Nanobody designs against a phage tail protein

Target, a phage tail protein (possibly a single domain of it): MMIAFYDNQPAKLEAVGNGSYVYRFNIQKVEKPATVEPSELASDDEAPVQEQWKCEEATVWAPLSSNKITETVITEKWDNNREQKLVNEFNAANLGMIGGAKSSEEAKAKIEAYKAYLSERATLKAQVDADCLEYGIL

Starting nanobody, numbered sequentially along the chain: DVQLVESGGGVVQPGGSLRLSCVASGYPFSDLLLGWYRQAPGKEREKVAHINDESTTHYADSAKGRFTISRDESKNTVYLQMNSLRPEDTAAYYCRAFHIPTVKIYWGQGTLVTVSS

Here is the predicted structure of the unmutated complex.
């Protein structure tokens, strides 16, 4: 999973030309100080700002489908080890093996972490499905 | 570039049927994802139906159960069969093509559908 910055709003989907595509999500406008030489600054004015666009990117190979894009994005965001740790800690917390009891604050934190992961994963899938639908990719 | 030519619009009474056609040329038809959109007077253009290159379909809620999108590879044509038409279906109907290899969208000029008694 790669974070990228662009001077102009990037497309959600772009053909690379080699049989692959770049899918972009969480595209948001950001501001940062413009790069200017000190002699160009007005005296007491605020430093100028430059608009940029921040996003996350994934490379997806043809043929395109909503499921293939979803799988690519999910596996790049949560690799096997990270996902397995979330699942293992959730199970251990529910069995009372963390913090001495299922009701412990440490066990509750692990349960909530897994719920947050499932929610974030579902939100991401919905976003990919919506983006794909915009292009007619099913 | 893709050229899209719609036809089949007209005036029909409520409860009637129409079949819209859109002939695509300029790119191989198998490289196109196709859809129908509509725009009623004073409203924004809205999706009606999409069909992908493997004939999988998706419909807007307003079209489900009444409209059917299909494609004919031998004629480079996408169709919209509209049944049980209502006055609310009155709009200009537009064909849209998404060209997969370049990630570009193309629009037809539209065909008018009027549903009135």
């Amino acid at each position: 999973m790669m974070i990228a910055f662009y001077d102009n709003q990037p497309a959600k989907l772009e053909a690379v030309g080699n049989g692959s595509y770049v899918y972009r999500f969480n595209i948001q406008k950001v501001e940062k100080p413009a790069t200017v030489e000190p002699s160009e600054l007005a005296s007491d004015d605020e430093a100028p700002v430059q608009e940029q666009w921040k996003c996350e990117e994934a490379t997806v190979w043809a043929p395109l489908s909503s499921n293939k894009i979803t799988e690519t994005v999910i596996t790049e965001k949560w690799d096997n080890n990270r996902e397995q740790k979330l699942v293992n800690e959730f199970n251990a917390a529910n069995l009372g093996m963390i913090g001495g009891a299922k009701s412990s604050e440490e066990a509750k934190a692990k349960i909530e972490a897994y719920k947050a992961y499932l929610s974030e994963r579902a939100t991401l899938k919905a976003q990919v499905d919506a983006d794909c639908l915009e292009y007619g990719i099913l | 570039d893709v050229q899209l030519v719609e036809s089949g619009g007209g005036v029909v009474q409520p409860g009637g049927s129409l079949r819209l056609s859109c002939v695509a040329s300029g790119y191989p038809f198998s490289d196109l994802l196709l859809g129908w959109y509509r725009q009623a007077p004073g409203k924004e253009r809205e999706k009606v139906a999409h069909i992908n290159d493997e004939s999988t379909t998706h419909y807007a809620d307003s079209a489900k159960g009444r409209f059917t999108i299909s494609r004919d590879e031998s004629k480079n044509t996408v169709y919209l069969q509209m049944n049980s038409l209502r006055p609310e279906d009155t709009a200009a109907y537009y064909c849209r093509a998404f060209h997969i290899p370049t990630v570009k969208i193309y629009w037809g000029q539209g065909t008018l559908v009027t549903v009135s008694s």

All structures here are computed rather than measured, so read every effect on binding as a prediction.

Design 1. The starting nanobody is the first reference. L33I edits CDR1, where the binder's Leu33 rests against the target's Ile137. In the model, L33I renders the binder less sticky toward the target. The variant has no reliable pose from which to read contacts. Both side chains are hydrophobic and equal in size, so the cost may come from isoleucine branching closer to the backbone. Leu33 stays.

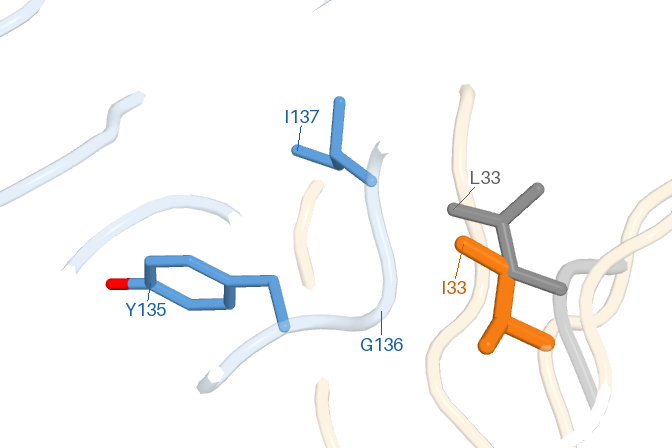
L33I near the target's Tyr135, Gly136 and Ile137, with the old side chain gray, the new one orange and target residues blue. Throughout, dashed lines are the polar contacts of just the one model drawn; the text follows the consensus of the predictions, so the two can differ.

Design 2. N52I replaces Asn52 in CDR2, which only grazes the target's Gly136 and Leu138. The prediction is that N52I severely impairs binding. No dependable placement emerges, and such faint original contacts do not explain the loss. Asparagine may help shape the loop in a way isoleucine cannot. The edit is dropped.

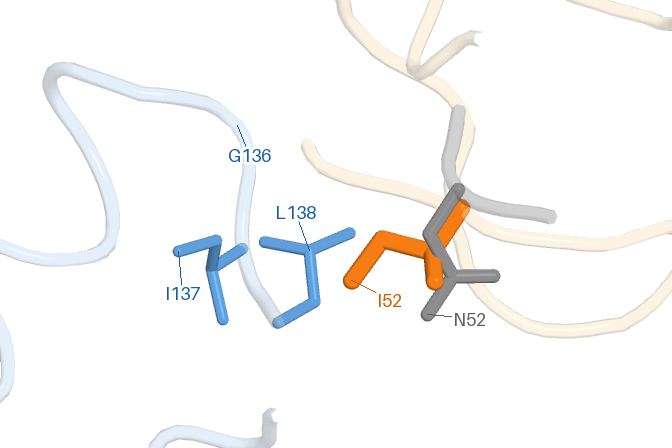
N52I laid onto the reference pose, beside the target's Gly136, Ile137 and Leu138.

Design 3. L33N and T56G come together. The binder's Leu33 contacts the target's Ile137, and Thr56 in CDR2 lies against the target's Leu138. The variant's predicted affinity decreases, and its position on the target is uncertain. One edit puts a polar amide opposite a hydrophobic residue, while the other removes a packing side chain altogether. Either could be responsible, and neither is kept.

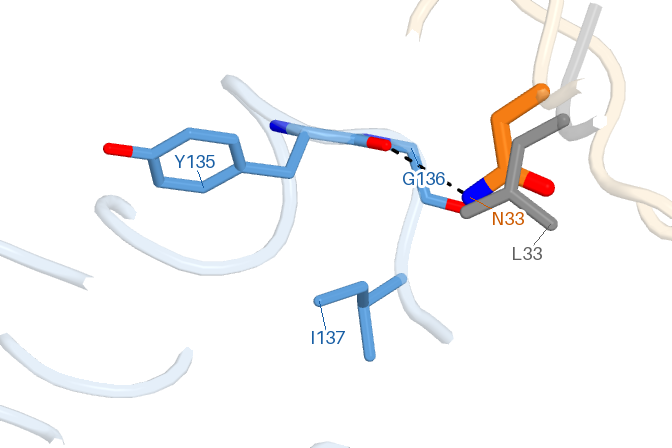
L33N with the target's Tyr135, Gly136 and Ile137.

Design 4. T56N is paired with I100V. Thr56 leans on the target's Leu138, while Ile100 in CDR3 just brushes the target's Tyr21. Together the edits leave the modelled binder about as sticky as the reference. Asn56 keeps only a faint contact with Leu138, and the backbone of Val100 forms a hydrogen bond to Tyr21. A small loss and a small gain may cancel, or both may be unimportant. The reference is unchanged.

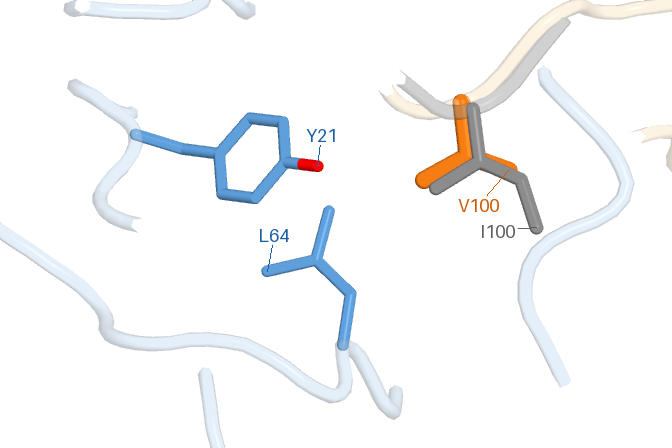
I100V with the target's Tyr21 and Leu64.

Design 5. H58K changes His58 in CDR2, which sits against the target's Leu133 and Leu138. H58K is expected to impair binding. The model cannot place this variant with confidence. Lysine is flexible and positively charged, and two leucines offer nothing to compensate for burying a charge, which plausibly accounts for the decline. His58 stays.

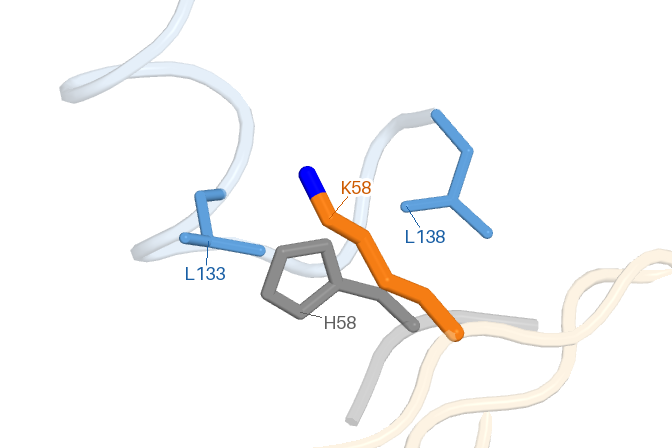
H58K with the target's Leu133 and Leu138.

Design 6. P101Y replaces Pro101 in CDR3, a residue in only light contact with the target's Ala15 and Tyr21. The P101Y variant's computed affinity falls sharply, and no trustworthy pose is found. Proline restricts the backbone, so it may hold CDR3 in a useful shape despite touching so little. The bulk of tyrosine could also be hard to accommodate. The edit is discarded.

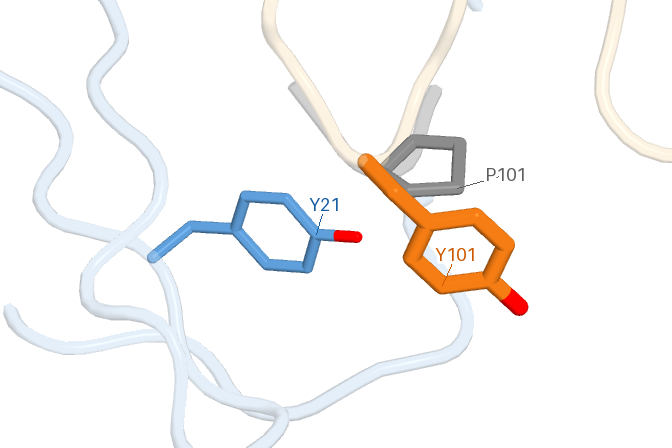
P101Y superimposed on the reference pose, near the target's Tyr21.

Design 7. H58M and P101V are combined. His58 meets the target's Leu133 and Leu138, and Pro101 skims its Ala15 and Tyr21. In the model, the pair renders the binder far less sticky, with no convincing arrangement on the target. Both designs that remove Pro101 fare badly, consistent with a structural role for the proline, but the effect of Met58 cannot be separated out. Neither edit is kept.

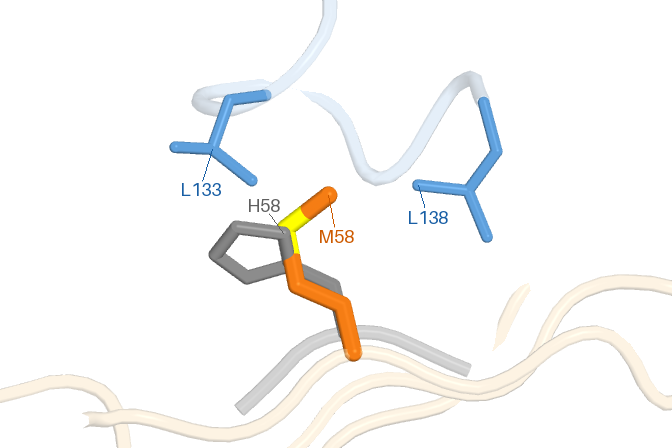
H58M with the target's Leu133 and Leu138.

Design 8. F98L edits CDR3, where Phe98 packs against the target's Tyr135 and Ile137. F98L is predicted to improve binding. Leu98 still contacts Tyr135 but no longer reaches Ile137 in this structure, so added contact at this position does not explain the gain. A smaller hydrophobic side chain may let the surrounding loop settle more comfortably. This design becomes the reference.

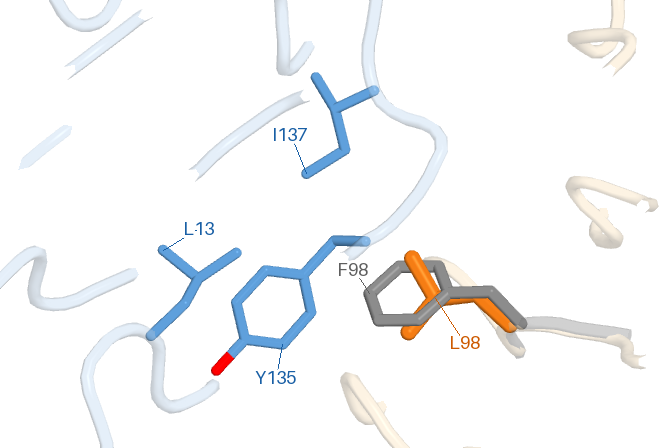
F98L with the target's Leu13, Tyr135 and Ile137.

Design 9. I100V is made alone on the new reference, in which the backbone of Ile100 hydrogen-bonds to the target's Tyr21. The variant's predicted affinity is essentially maintained. Val100 makes the same hydrogen bond. Because that bond uses the main chain, trimming one carbon from the side chain probably matters little. The reference keeps Ile100.

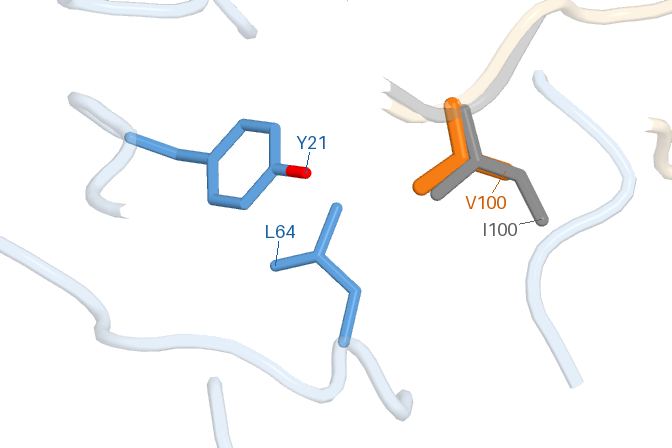
I100V beside the target's Tyr21 and Leu64.

Design 10. H50I replaces His50 in CDR2, which lies against the target's Gly136. In the model, H50I renders the binder stickier toward the target. Ile50 preserves the Gly136 contact and adds one with the target's Leu138. Glycine leaves the backbone open to close approach, and a nonpolar side chain that covers it while reaching the nearby leucine likely suits this spot better than a polar ring. The reference now carries F98L and H50I.

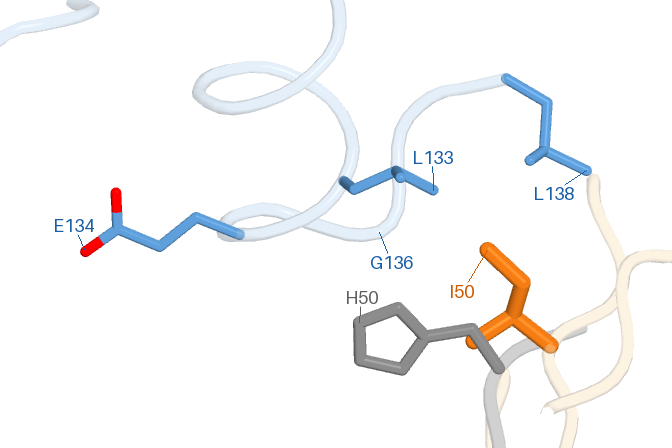
H50I with the target's Leu133, Glu134, Gly136 and Leu138.

Design 11. I100V is applied to this updated reference, where Ile100 still makes its backbone hydrogen bond to the target's Tyr21. By prediction, I100V makes no real difference to binding. Val100 retains the bond and also packs against the target's Leu64, without an evident benefit. The two similar side chains appear interchangeable here, and the reference stands.

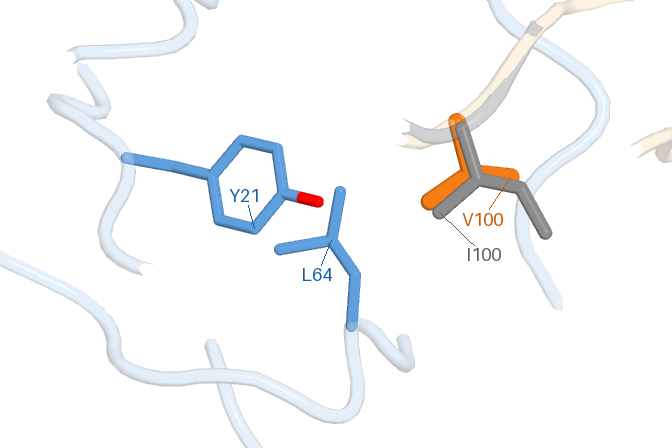
I100V shown with the target's Tyr21 and Leu64.

Design 12. V103W changes Val103 in CDR3, which nestles among the target's Leu13, Ala15 and Tyr21, all on strands, and the helical Tyr135. The V103W variant's expected affinity drops steeply, and its pose is unreliable. Valine already touches residues from two parts of the target, suggesting a snug space with no room for tryptophan's double ring. Val103 stays.

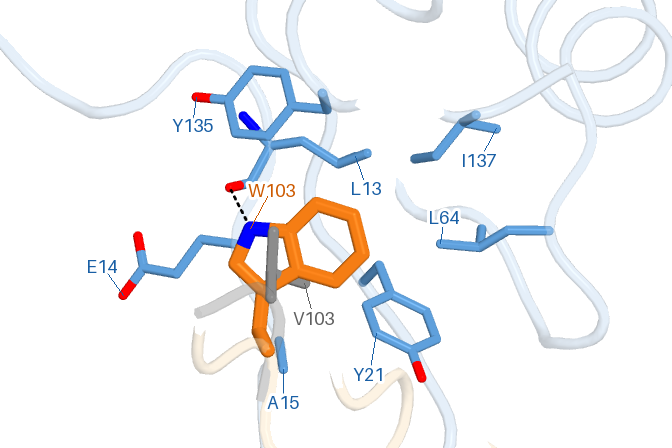
V103W with the target's Leu13, Glu14, Ala15, Tyr21, Leu64, Tyr135 and Ile137.

Design 13. I50T edits Ile50, which covers the target's Gly136 and Leu138. In the model, I50T renders the binder much less sticky, and no clear binding mode remains. Threonine branches like isoleucine but is shorter and carries a hydroxyl. Taken with the histidine comparison, this suggests that the position needs both reach and a nonpolar surface. Ile50 is retained.

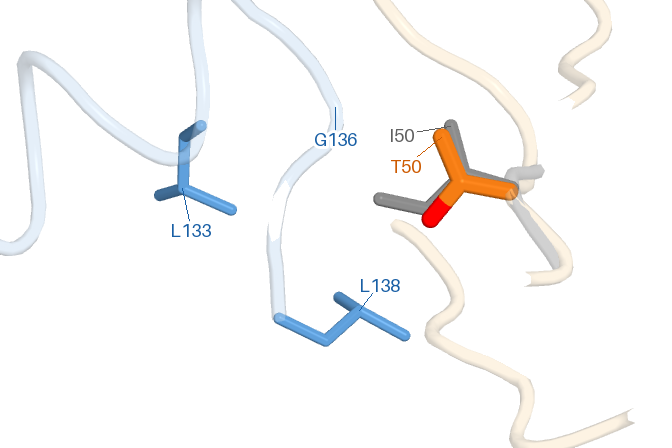
I50T with the target's Leu133, Gly136 and Leu138.

Design 14. V103N replaces the binder's Val103, in contact with the target's Leu13, Ala15, Tyr21 and Tyr135. V103N is predicted to impair binding greatly. The variant cannot be positioned with any certainty. Asparagine is close to valine in size, so the likely problem is a polar amide in largely hydrophobic surroundings. Alongside the tryptophan result, this points to a site selective for both size and chemistry. Val103 stays.

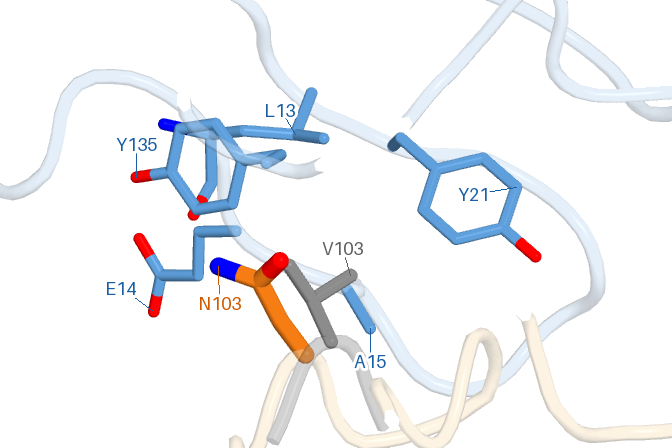
V103N overlaid on the reference pose, with the target's Leu13, Glu14, Ala15, Tyr21 and Tyr135.

Design 15. R96I changes Arg96 in CDR3, which hydrogen-bonds to the backbone of the target's Glu134 and Tyr135 and also lies against Tyr135. The R96I variant's computed affinity decreases sharply, and the model offers no firm pose. These target residues end a helix, where exposed carbonyl oxygens typically welcome a positively charged hydrogen-bond donor. Isoleucine has neither charge nor a side-chain donor, which probably explains the loss. Arg96 is kept.

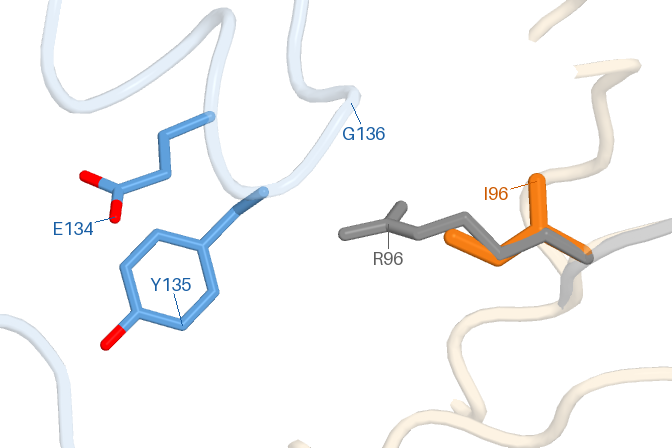
R96I placed on the reference pose, near the target's Glu134, Tyr135 and Gly136.

Design 16. L33F and H58L are made together. Leu33 touches the target's Ile137, and His58 touches its Leu133 and Leu138. The pair renders the modelled binder stickier toward the target. Phe33 and Leu58 keep the same partners, and the binder's Ile100 gains contact with the target's Leu64. A broader hydrophobic face on Ile137 and a nonpolar residue against the two leucines could each help, but neither edit is tested alone. Both enter the reference, joining F98L and H50I.

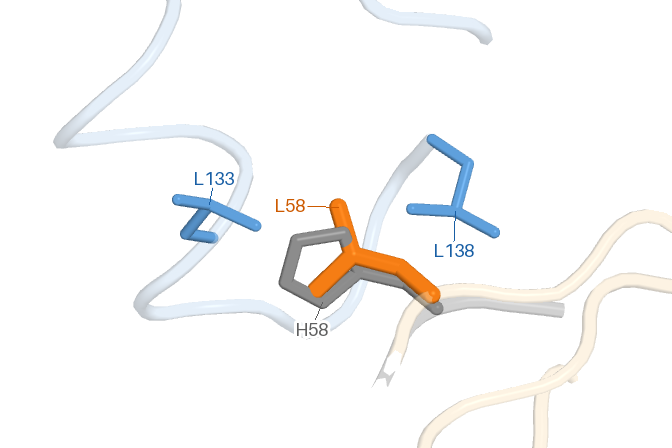
H58L with the target's Leu133 and Leu138.

Design 17. R96S replaces Arg96, which still bonds to the target's backbone at Glu134 and Tyr135 and packs along Tyr135. R96S is expected to impair binding severely. Ser96 has no persistent contact with the target. Elsewhere, the binder's Asn52 now presses on Leu138, while Ile100 loses Leu64. Serine is polar but apparently too short, so together with R96I this suggests a need for both length and hydrogen bonding. The reference is unchanged.

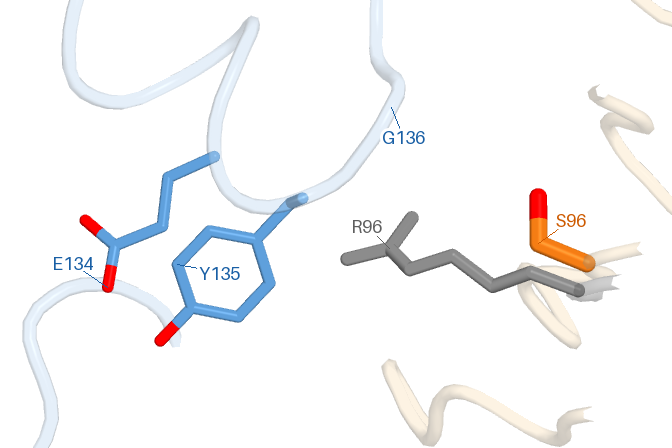
R96S with the target's Glu134, Tyr135 and Gly136.

Design 18. F33E edits Phe33, which rests on the target's Ile137. The F33E variant's predicted affinity falls by a wide margin. Glu33 only grazes Gly136, Ile137 and Leu138, and other binder contacts disappear: Thr56 with Leu138, Leu58 with Leu133, and Ile100 with Leu64. A negative charge facing this hydrophobic stretch seems to loosen packing well beyond the edited site. Phe33 stays.

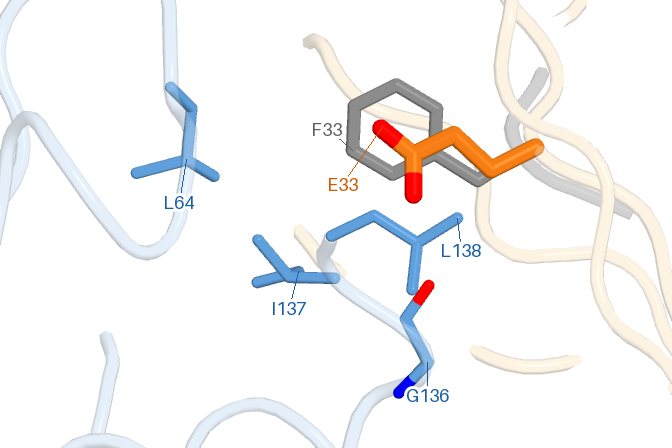
F33E with the target's Leu64, Gly136, Ile137 and Leu138.

The best overall is design 16, carrying L33F, H50I, H58L and F98L. It is predicted to bind far better than the starting nanobody, and its interface is modelled with confidence.

Final sequence: DVQLVESGGGVVQPGGSLRLSCVASGYPFSDLFLGWYRQAPGKEREKVAIINDESTTLYADSAKGRFTISRDESKNTVYLQMNSLRPEDTAAYYCRALHIPTVKIYWGQGTLVTVSS

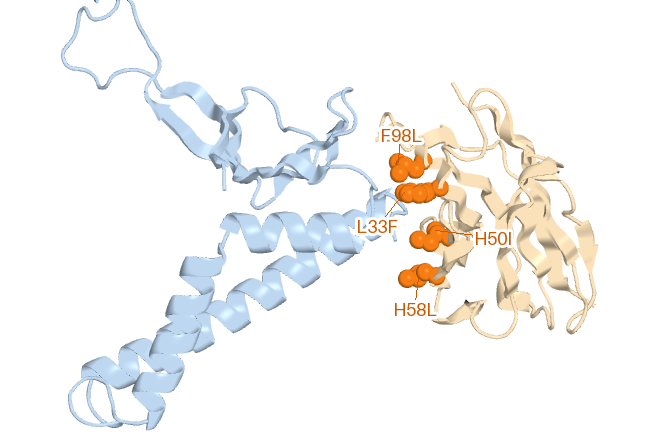
The final complex, with the target pale blue, the binder pale orange and the side chains that differ from the start as orange spheres.

The predictions favor a binder that surrounds the target's C-terminal stretch, Leu133 to Leu138, with well-fitted hydrophobic side chains. In the final design, Phe33 and Leu98 both pack on Ile137, although Leu98 contacted Tyr135 when first introduced. Ile50 covers Gly136 and Leu138, Leu58 meets Leu133 and Leu138, Thr56 adds to the Leu138 contact, and Ile105 lies against Tyr135. Leucine is preferred to phenylalanine at position 98, and isoleucine to histidine or threonine at 50. Phe33 and Leu58 are supported only as a pair.

The favored polar anchor is Arg96, long enough to hydrogen-bond to the target's backbone at Glu134 and Tyr135. Position 103 calls for a small hydrophobic residue such as valine to fit among the target's Leu13, Ala15, Tyr21 and Tyr135. Position 100 bonds to Tyr21 through its backbone and accepts isoleucine or valine.

The predictions argue against charge at binder positions 33 and 58, isoleucine at 33, a short polar residue at 50, a bulky or polar one at 103, and giving up Arg96. They also favor keeping Asn52 and Pro101, which touch the target only lightly but may maintain the shape of their loops.